# Fitting an antibody to the strands and loops of SPT4

The site on transcription elongation factor SPT4 from *Drosophila melanogaster* posed a problem of mixed chemistry. Its strands presented hydrophobic side chains, while the surrounding loops carried charges, small polar groups and exposed backbone. A binder had to cover the former without burying the latter unpaired.

SPT4 sequence: MAFDAIPKDLRGLRACLVCSLVKSFDQFETDGCENCEEFLRMKNNKDNVYDHTSNNFDGIIALTTPTDSWVAKWQRLSRFTRGIYAISVSGTLPQSTLRDMKNRGIVYKSRDRSQR

Starting antibody Fv: VH: EVQLVESGGGLVQPGGSLRLSCAASGFTVGNHLMNWVRQAPGKGLEWVGEISYPALGGTTHYAESVKGRFTISRDDSKNSLYLQMNSLKTEDTAVYYCARILLTGIGGPNSESNKAPWGQGTTVTVSS VL: DIVMTQTPLSLSVTPGQPASISCKSSQSLVYSDGVTYLNWVLQKPGQSPQRLIYEASKRASGVPDRFSGSGSGTDFTLKISRVEAEDVGVYYCMQVYSLITFGQGTKLEIK

Predicted structure:
């Protein structure tokens, strides 16, 4: 496989609300979100894992070549690390997180494909 | 538009084999965990098995009552799911559904991911 | 295998009256992530099943608010506050904690 570990069970998986990366709660707490740690700060912070990820996701794709794939382009995942990504993630980031991202120049687009 | 259509059911003798097909439209089977569920005449629903997301290895799991006799497979080029049934028994008589069963929920009424379609079913009768 | 036991197996209700269905699992359905992996589905006459409740208490999209689910651990309840004619069918609890297992079903009829 092109990434370090494949989750063994669907239960306990969460998707990052910003980049859609799928990992277990423990993996997010241990390693953070590889794409977003600078501003989501999940390492060793259970509250940030809960606040910045969602268990409400569906559609799982593997991103083995993180540059210039039609799948990554369709999901706006160019320049993201290789891994497992959700097609749709439903949930709301805290307002403080959204404000911090805006102040850092980070453009947030909801990954929720279920909304009207 | 999101649909699952089963086919391949029929009458077969005990010990025989049958292959069911499930054609999907309006979504890509290869992005989802897929299930087979059956319902014997006048009885409740019984889970038969699953095939996991390809991204998670595409592994299969089966109910104990069918393990070793039934095999689930997927053909991404035809956007289809299959159930190969061998060594059939009279207790396998049922309507067979393919289904996308969600473990949790995703909000919004129009999302492909929020729809959890079941097919209309195909009837398998195992009788002498 | 996780065994799911529903009671009652049959229910006859006057329109406008409440209904309540119980479901008990042979082991806890609360996973290490704190989520309860219990669904309720309805199979109307001549139709395929459709999801009503997920995570024990959350209504699926498009499900009327007269349907509510409760419970945690091993004991679960589906309530219909005011039964309507369109609610006729067989209700199943379904664990999705470890593979999938259905309860026996509860047939709801209108008096």
């Amino acid at each position: 496989m092109a990434f370090d570990a494949i989750p063994k069970d669907l239960r306990g998986l969460r998707a990052c609300l910003v980049c859609s990366l799928v990992k277990s709660f423990d993996q997010f707490e241990t390693d953070g979100c590889e794409n977003c740690e600078e501003f989501l700060r999940m390492k060793n912070n259970k509250d940030n894992v809960y606040d910045h990820t969602s268990n409400n996701f569906d559609g799982i794709i593997a991103l083995t070549t993180p540059t210039d794939s039609w799948v990554a382009k369709w999901q706006r995942l160019s320049r993201f690390t290789r891994g497992i990504y959700a097609i749709s993630v439903s949930g709301t980031l805290p307002q403080s997180t959204l404000r911090d991202m805006k102040n850092r120049g980070i453009v947030y687009k909801s990954r929720d494909r279920s909304q009207r | 538009e999101v649909q699952l259509v089963e086919s391949g059911g029929g009458l077969v003798q005990p010990g025989g084999s049958l292959r069911l097909s499930c054609a999907a439209s309006g979504f890509t089977v290869g992005n989802h965990l897929m299930n087979w569920v059956r319902q014997a005449p006048g009885k409740g629903l019984e889970w038969v098995g699953e095939i996991s997301y390809p991204a998670l290895g595409g592994t299969t799991h089966y109910a104990e009552s069918v393990k070793g006799r039934f095999t689930i497979s997927r053909d991404d080029s035809k956007n289809s799911l299959y159930l190969q049934m061998n060594s059939l028994k009279t207790e396998d008589t049922a309507v067979y559904y393919c289904a996308r069963i969600l473990l949790t929920g995703i909000g919004g009424p129009n999302s492909e991911s929020n729809k959890a379609p079941w097919g209309q079913g195909t009837t398998v009768t195992v009788s002498s | 295998d996780i065994v799911m036991t529903q009671t009652p197996l049959s229910l006859s209700v006057t329109p406008g009256q409440p209904a309540s269905i119980s479901c008990k699992s042979s082991q806890s359905l609360v996973y290490s992530d704190g989520v309860t992996y219990l669904n309720w589905v309805l199979q109307k006459p001549g139709q395929s099943p459709q999801r009503l409740i997920y995570e024990a208490s959350k209504r699926a999209s498009g499900v009327p608010d007269r349907f509510s689910g409760s419970g945690s651990g091993t004991d679960f309840t589906l309530k219909i506050s005011r039964v309507e004619a369109e609610d006729v069918g067989v209700y199943y609890c379904m664990q999705v904690y470890s593979l999938i297992t259905f309860g026996q079903g509860t047939k709801l009829e209108i008096k």

Every statement about binding here rests on prediction, with structures and outcomes alike computed rather than measured. Numbering is sequential along each chain. Antibody residues are labelled VH or VL, and unlabelled residues belong to SPT4.

In the starting model, CDR-H1 and CDR-H2 covered the hydrophobic surface around Ile60, CDR-H3 ran along Asn55 to Asp58, and VL gathered around Arg11 and Gly12. Each candidate was made from, and compared with, the best design so far, called the working design.

## The CDR-H3 contacts and the hydrophobic patch

The first candidate combined VH Leu103 to Tyr, VH Ile106 to Asn and VL Val35 to Gln. The leucine had rested on Leu10 and Arg11, the isoleucine on Asn56, Phe57, Asp58 and Ser90, and the valine had grazed Asn55. Computed binding stayed about level. The tyrosine and glutamine kept the old contacts, while the asparagine hydrogen-bonded to the backbone of Asn55 and Phe57. These bonds may have offset the lost packing and a lost bond from VH Thr104. The starting design was retained.

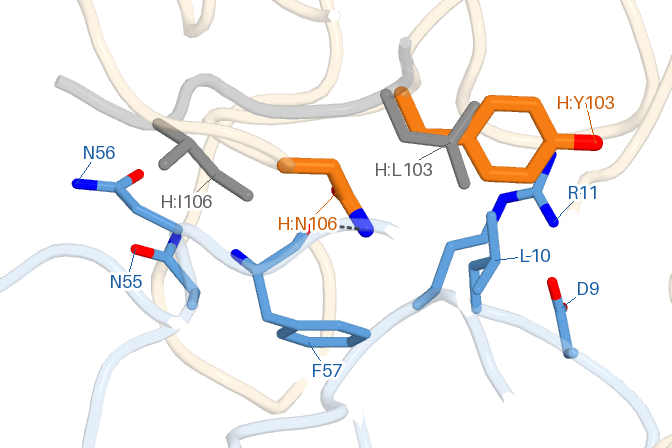
VH Ile106 to Asn and VH Leu103 to Tyr (old side chains gray, overlaid on the new pose; new ones orange), with target Asp9 through Arg11 and Asn55 through Phe57 in blue. Dashes in these pictures mark polar contacts in a single prediction; the description keeps to bonds found in a majority of the models.

VH Gly107, whose backbone bonded to Ser114, was next changed to Ser. There was little change in computed binding, and the replacement was left behind. The serine added hydrogen bonds to Ser90, Asp112 and Ser114, but VH Ile106 came away from Asn56, so gains and losses perhaps cancelled.

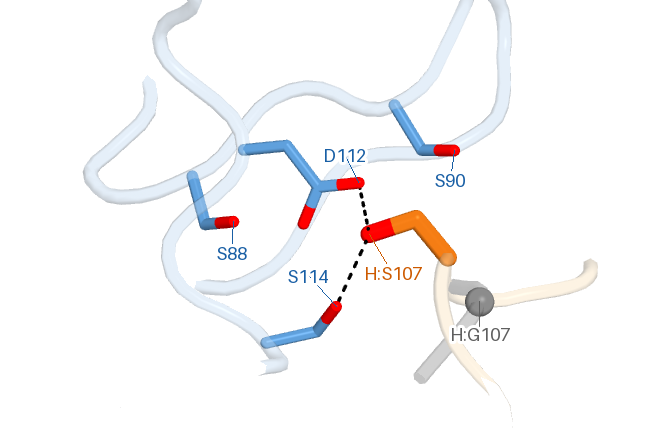
VH Gly107 to Ser, with target Ser88, Ser90, Asp112 and Ser114.

VH Leu56 to Tyr enlarged a side chain lying against Pro7 and Leu10. Computed binding held steady, and leucine stayed. The tyrosine reached Ile84 and bonded to the Pro7 backbone, but VH Ala55 left Ile60 and Ile61. The ring seemed to redistribute packing without improving it.

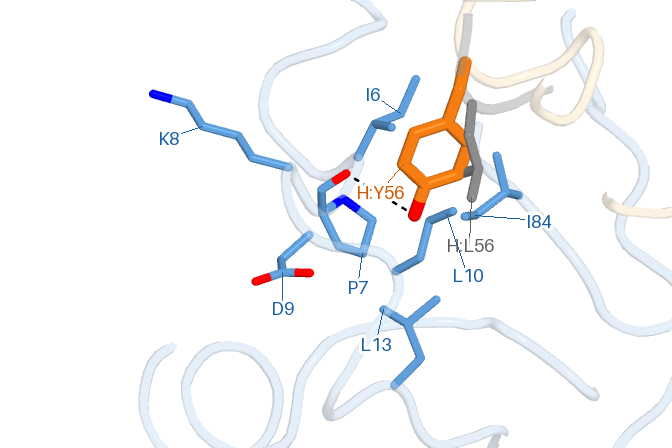
VH Leu56 to Tyr, with target Pro7, Leu10 and Ile84.

VH Ser111 to Arg altered a residue resting against Ser114. With computed binding essentially unchanged, it was not adopted. The arginine hydrogen-bonded to Ser114, a contact that may have been worth little more than the bonds to water it replaced.

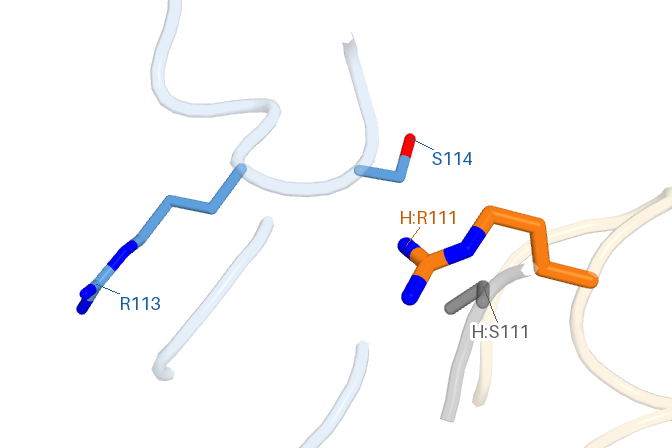
VH Ser111 to Arg, with target Arg113 and Ser114.

The next candidate carried VH Ala55 to Leu, VH Thr104 to Ser and VH Ser111 to Leu. The alanine had nestled against Ile60, Ile61 and Ala62, the threonine had bonded to the Asn55 backbone, and the serine had touched Ser114. Computed binding went down, and the set was discarded. No reliable pose emerged. Leucine might have crowded the space that suited alanine, but the three effects could not be separated.

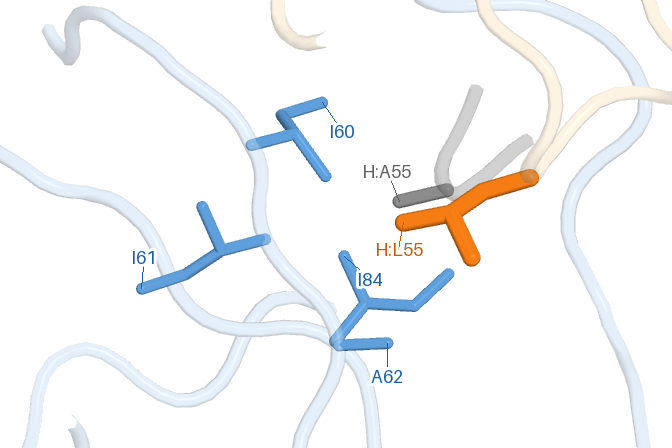
VH Ala55 to Leu, with target Ile60, Ile61, Ala62 and Ile84.

VH Leu56, VH Asn110 and VH Ser111 were then all changed to Asp. The first had contacted Pro7 and Leu10, the second had brushed Ser114 and Arg116, and the third had met Ser114. This sent computed binding down, so the working design stood. Without a trustworthy pose the cause was uncertain, although a carboxylate would be costly to bury in the hydrophobic surroundings of VH position 56.

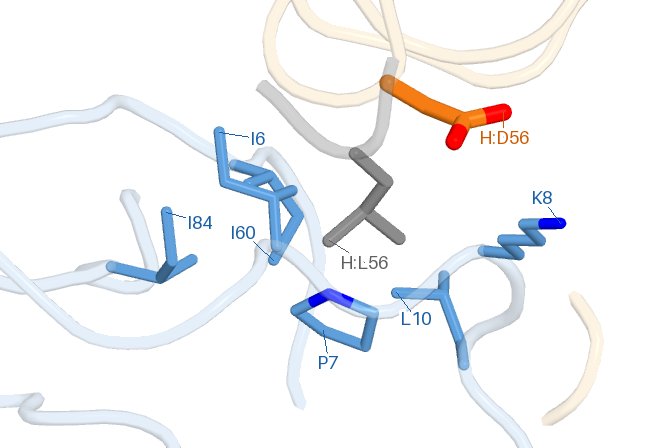
VH Leu56 to Asp, with target Pro7, Leu10, Ile60 and Ile84.

## The rim of the interface

VH Gly108 to Tyr came with VL Asp33 to Gln and VL Val96 to Glu. The glycine had skimmed Ser114, the aspartate had bonded to the Gly12 backbone, and the valine's backbone had bonded to Arg11. Computed binding scarcely moved, and none was kept. The tyrosine remained peripheral, the glutamine exchanged Gly12 for Phe25 and Tyr50, and the glutamate preserved the Arg11 bond, probably because a main-chain contact depends little on the side chain.

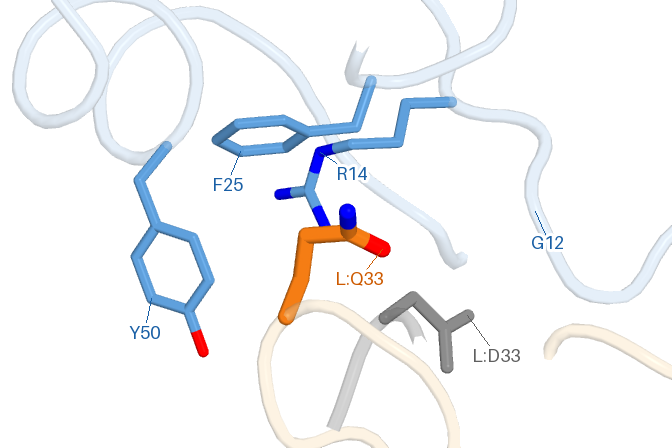
VL Asp33 to Gln, with target Gly12, Arg14, Phe25 and Tyr50.

VL Val35 to Ser changed a residue in only glancing contact with Asn55. Computed binding fell, and valine was retained. The complex could not be modelled with confidence, and so slight a contact did not explain the loss, especially as glutamine had been tolerated here in the first candidate.

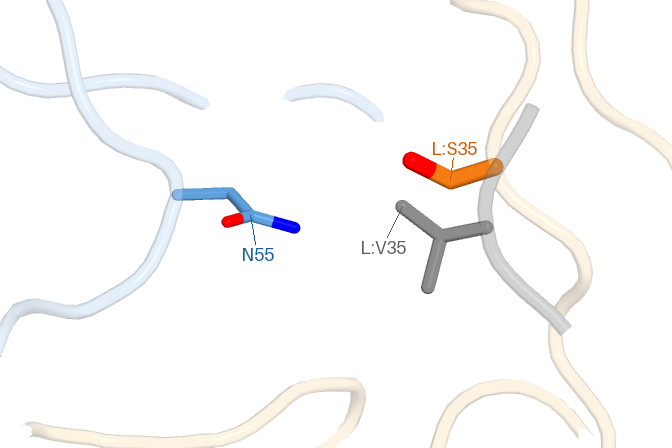
VL Val35 to Ser, with target Asn55.

VH Gly108, at the edge of contact with Ser114, was changed to Gln. The candidate matched the working design in computed binding and was set aside. Like tyrosine before it, glutamine hardly reached the target, suggesting that a side chain here had little to grip.

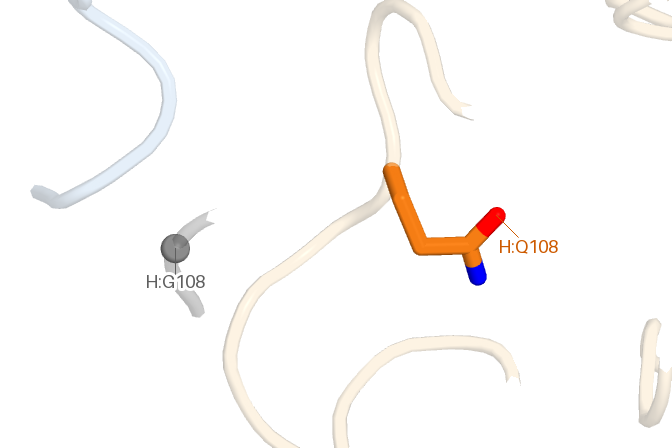
VH Gly108 to Gln, with no target residue near enough to draw.

VH Ser113 to His replaced a side chain lying against Asp58. Computed binding was much the same, and serine stayed. The histidine found no lasting partner, which implied that the original contact contributed little.

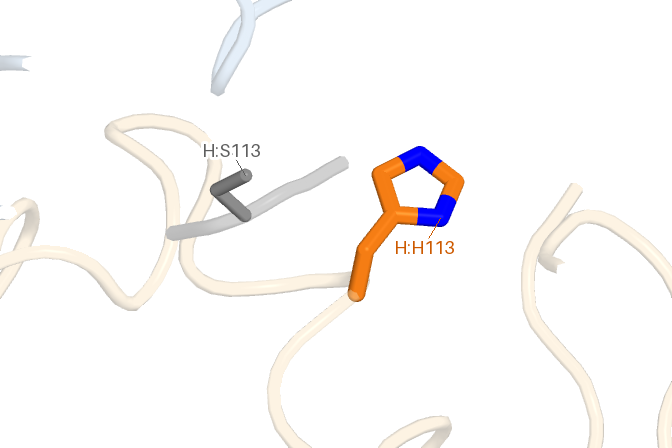
VH Ser113 to His, with no target residue within drawing range.

VH Asn114, which lightly touched the target's Ser114, was changed to Ser. Computed binding went up slightly, and this candidate became the working design. The new serine made no persistent target contact, and VH Ile106 loosened from Asn56, Phe57 and Asp58. These contacts did not account for the gain; an effect on loop shape was one possibility.

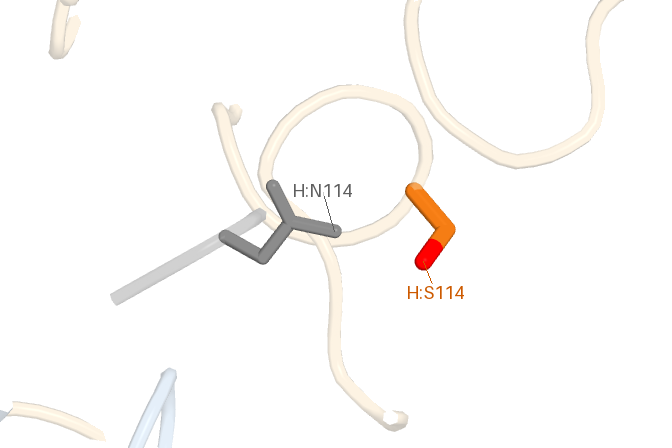
VH Asn114 to Ser, with the old binder overlaid on the new pose.

## The Asn55 to Asp58 loop and its neighbors

VH Thr104 to Arg lengthened the residue bonded to the Asn55 backbone. Computed binding dropped, and threonine remained. Although arginine bonded to both the backbone and side chain of Asn55, the pose shifted: VH His32 and VH Tyr53 lost hydrogen bonds to Asp58, and VH Ala55 left Ile60. Accommodating the long side chain probably cost more than its contacts returned.

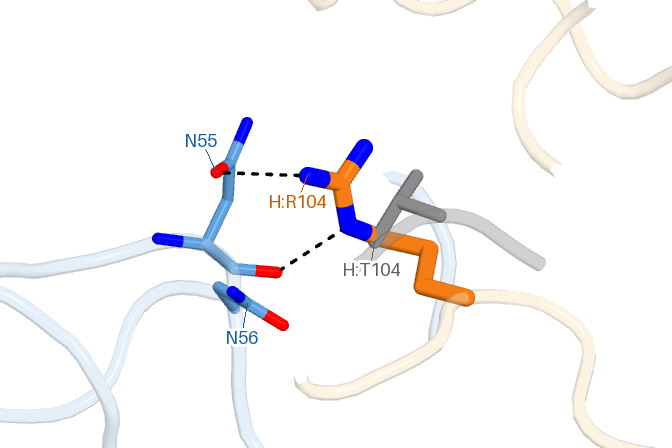
VH Thr104 to Arg, with target Asn55 and Asn56.

Another candidate joined VH Tyr53 to Arg, VH Leu103 to Glu and VH Ile106 to Gln. The tyrosine had covered Leu10 and Ile60 and bonded to Asp58, the leucine had met Arg11, and the isoleucine had grazed Asn56 and Ser90. No clear change in computed binding followed, and the working design stood. The antibody, however, docked differently, with the arginine forming a salt bridge to Asp51, the glutamate contacting Gln95, and the glutamine against Tyr50 and Asp51. The tie therefore said little about how these residues suited the original site.

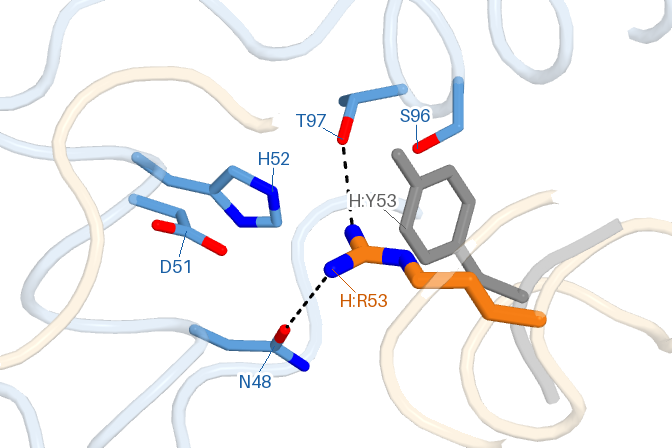
VH Tyr53 to Arg, with target Asn48, Asp51, His52 and Thr97.

VH Tyr53 to Met was tested with VL Tyr31 to Trp and VL Tyr37 to Gln. The VH tyrosine had engaged Leu10, Ile60 and Asp58; both VL tyrosines had lain against Arg11, and VL Tyr31 also against Gly12. Computed binding probably went down, and all three tyrosines were retained. In a shifted pose, methionine and tryptophan kept the packing, but the Asp58 bond was gone and glutamine scarcely reached Arg11. Either loss could have contributed.

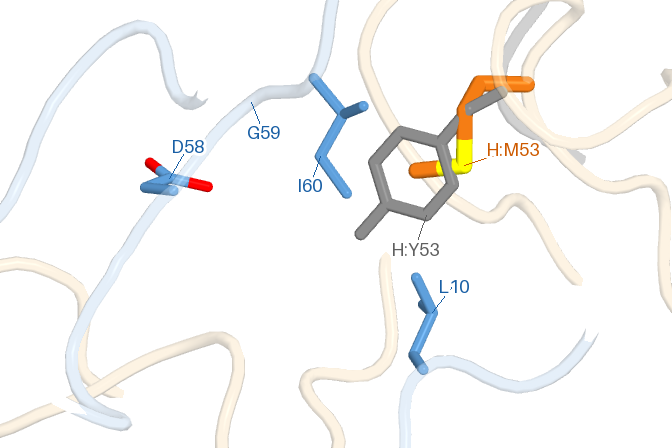
VH Tyr53 to Met, with target Leu10, Asp58, Gly59 and Ile60.

Within CDR-H3, VH Thr104 to Asn, VH Ile106 to Gly and VH Gly107 to Ser were made together. The threonine had bonded to the Asn55 backbone, while the isoleucine had only brushed Asn56 and Ser90, and the glycine Ser90, Asp112 and Ser114. Computed binding went up by a large margin, and all three entered the working design.

VH Asn104 bonded to the backbone of both Asn55 and Phe57. VH Ser107 settled against Phe57 and Ser88 and hydrogen-bonded to Ser88 and Ser90, while VH Gly106 made only light contact. Because the serine alone had been neutral in the starting design, the flexible glycine may have let its polar neighbors seat more closely. No single replacement could be credited.

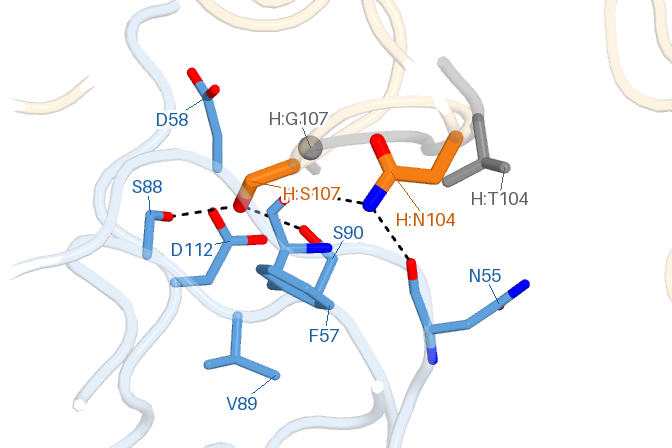
VH Gly107 to Ser and VH Thr104 to Asn, with target Asn55, Phe57, Ser88 and Ser90.

VH Arg100 to Tyr, VH Asn104 to Tyr and VL Glu55 to Thr followed. The arginine had just reached Asp58, the asparagine had bridged Asn55 and Phe57, and the glutamate had hydrogen-bonded to Asn55. Computed binding went down steeply, and the candidate was dropped. VH Tyr100 remained marginal, VL Thr55 lost steady contact, and VH Tyr104 lay against Phe57 and bonded instead to the Leu10 backbone. CDR-H3 also lost bonds to Ser90. Bulk at VH position 104 may again have been disruptive, although the other replacements could have shared the cost.

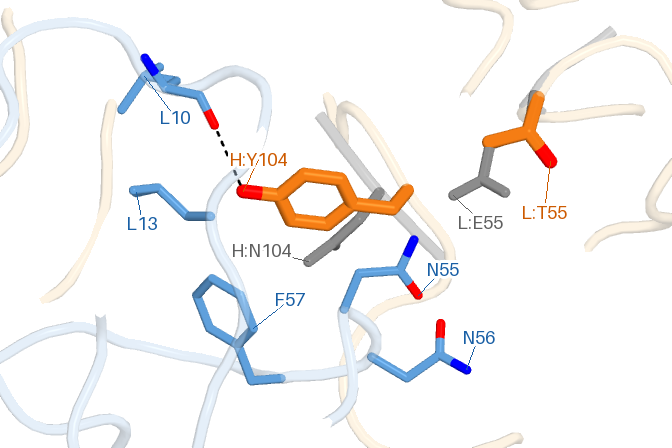
VH Asn104 to Tyr and VL Glu55 to Thr, with target Leu10, Asn55 and Phe57.

## The CDR-L1 and CDR-H1 contacts

VL Tyr31 to His altered a ring that bonded to Asp9 and lay against Asp9, Arg11 and Gly12. Computed binding stayed roughly where it was, so tyrosine remained. Histidine preserved the Asp9 bond and the Arg11 packing, apparently enough to fill the same role.

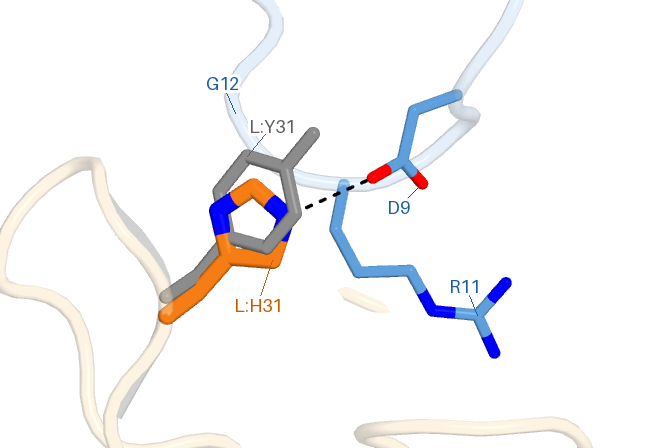
VL Tyr31 to His, with target Asp9, Arg11 and Gly12.

VH His32, a hydrogen-bond partner of Asp58, was changed to Tyr. Computed binding edged up, and the replacement was carried forward. The ring lay across Asp58 and Gly59, while Asp58 gained a hydrogen bond from VH Tyr53 and a salt bridge with VH Arg100. Better pairing of this carboxylate plausibly outweighed some lost packing at Leu10 and the lost bond between VH Asn104 and Phe57.

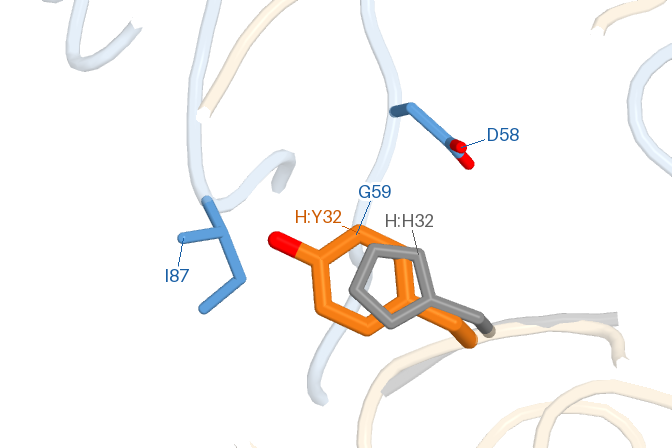
VH His32 to Tyr, with target Asp58, Gly59 and Ile87.

VH Asn31 to Tyr was combined with VH Tyr32 to His and VL Leu99 to Pro. The asparagine had touched Ile87 and paired backbones with Ile60, the tyrosine had covered Asp58 and Gly59, and the leucine had grazed Arg11. Computed binding slipped down slightly, leaving the working design in place. VH Tyr31 added packing against Gly59 and Ile61, and the proline made no stable contact. Asp58 regained its histidine bond but lost those to VH Tyr53 and VH Arg100, suggesting that the previous gain had been undone, although the reversal was not tested alone.

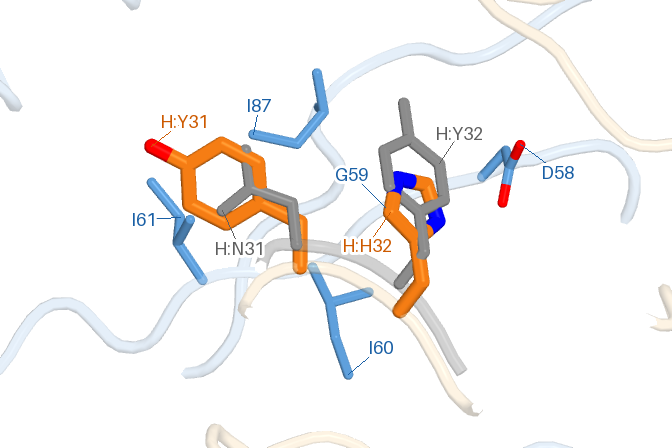
VH Asn31 to Tyr and VH Tyr32 to His, with target Asp58 through Ile61 and Ile87.

## The interface as a whole

The best design overall carried five replacements, all in VH: His32 to Tyr, Thr104 to Asn, Ile106 to Gly, Gly107 to Ser and Asn114 to Ser. Its computed binding was far above that of the starting design, and its interface was predicted with moderate confidence.

Final sequence: VH: EVQLVESGGGLVQPGGSLRLSCAASGFTVGNYLMNWVRQAPGKGLEWVGEISYPALGGTTHYAESVKGRFTISRDDSKNSLYLQMNSLKTEDTAVYYCARILLNGGSGPNSESSKAPWGQGTTVTVSS VL: DIVMTQTPLSLSVTPGQPASISCKSSQSLVYSDGVTYLNWVLQKPGQSPQRLIYEASKRASGVPDRFSGSGSGTDFTLKISRVEAEDVGVYYCMQVYSLITFGQGTKLEIK

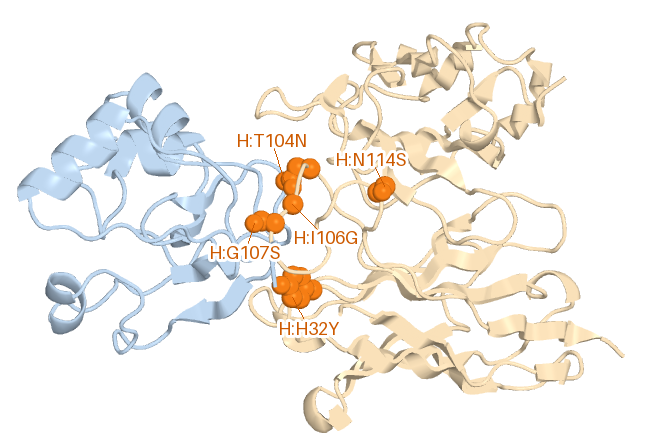
The whole final complex, with SPT4 pale blue, the antibody pale orange and side chains that differ from the start as orange spheres.

The predictions favored a compact, polar CDR-H3 between the Asn55 to Asp58 loop and Ser88 to Ser90, supplied as a set by VH Asn104, VH Gly106 and VH Ser107. They slightly preferred VH Ser114, which lacked steady target contact, and VH Tyr32, which covered Asp58 while VH Tyr53 and VH Arg100 paired with it.

Elsewhere, the favored model kept the backbone bond from VH Asn31 to Ile60 and met the hydrophobic patch with aromatic VH Tyr53, small VH Ala55 and nonpolar VH Leu56. It held Arg11 with rings at VL positions 31 and 37 and backbone bonds from VL positions 96 and 97, while VL Asp33 and VL Glu55 gave polar partners to Gly12 and Asn55.

The predictions argued against bulky residues at VH position 104 and serine at VL position 35. Less certainly, because the evidence came from combined replacements, they disfavored enlarging VH Ala55, placing acids at VH positions 56, 110 and 111, or removing the rings of VH Tyr53 and VL Tyr37. Added contacts often brought no computed gain, particularly when neighboring residues lost theirs.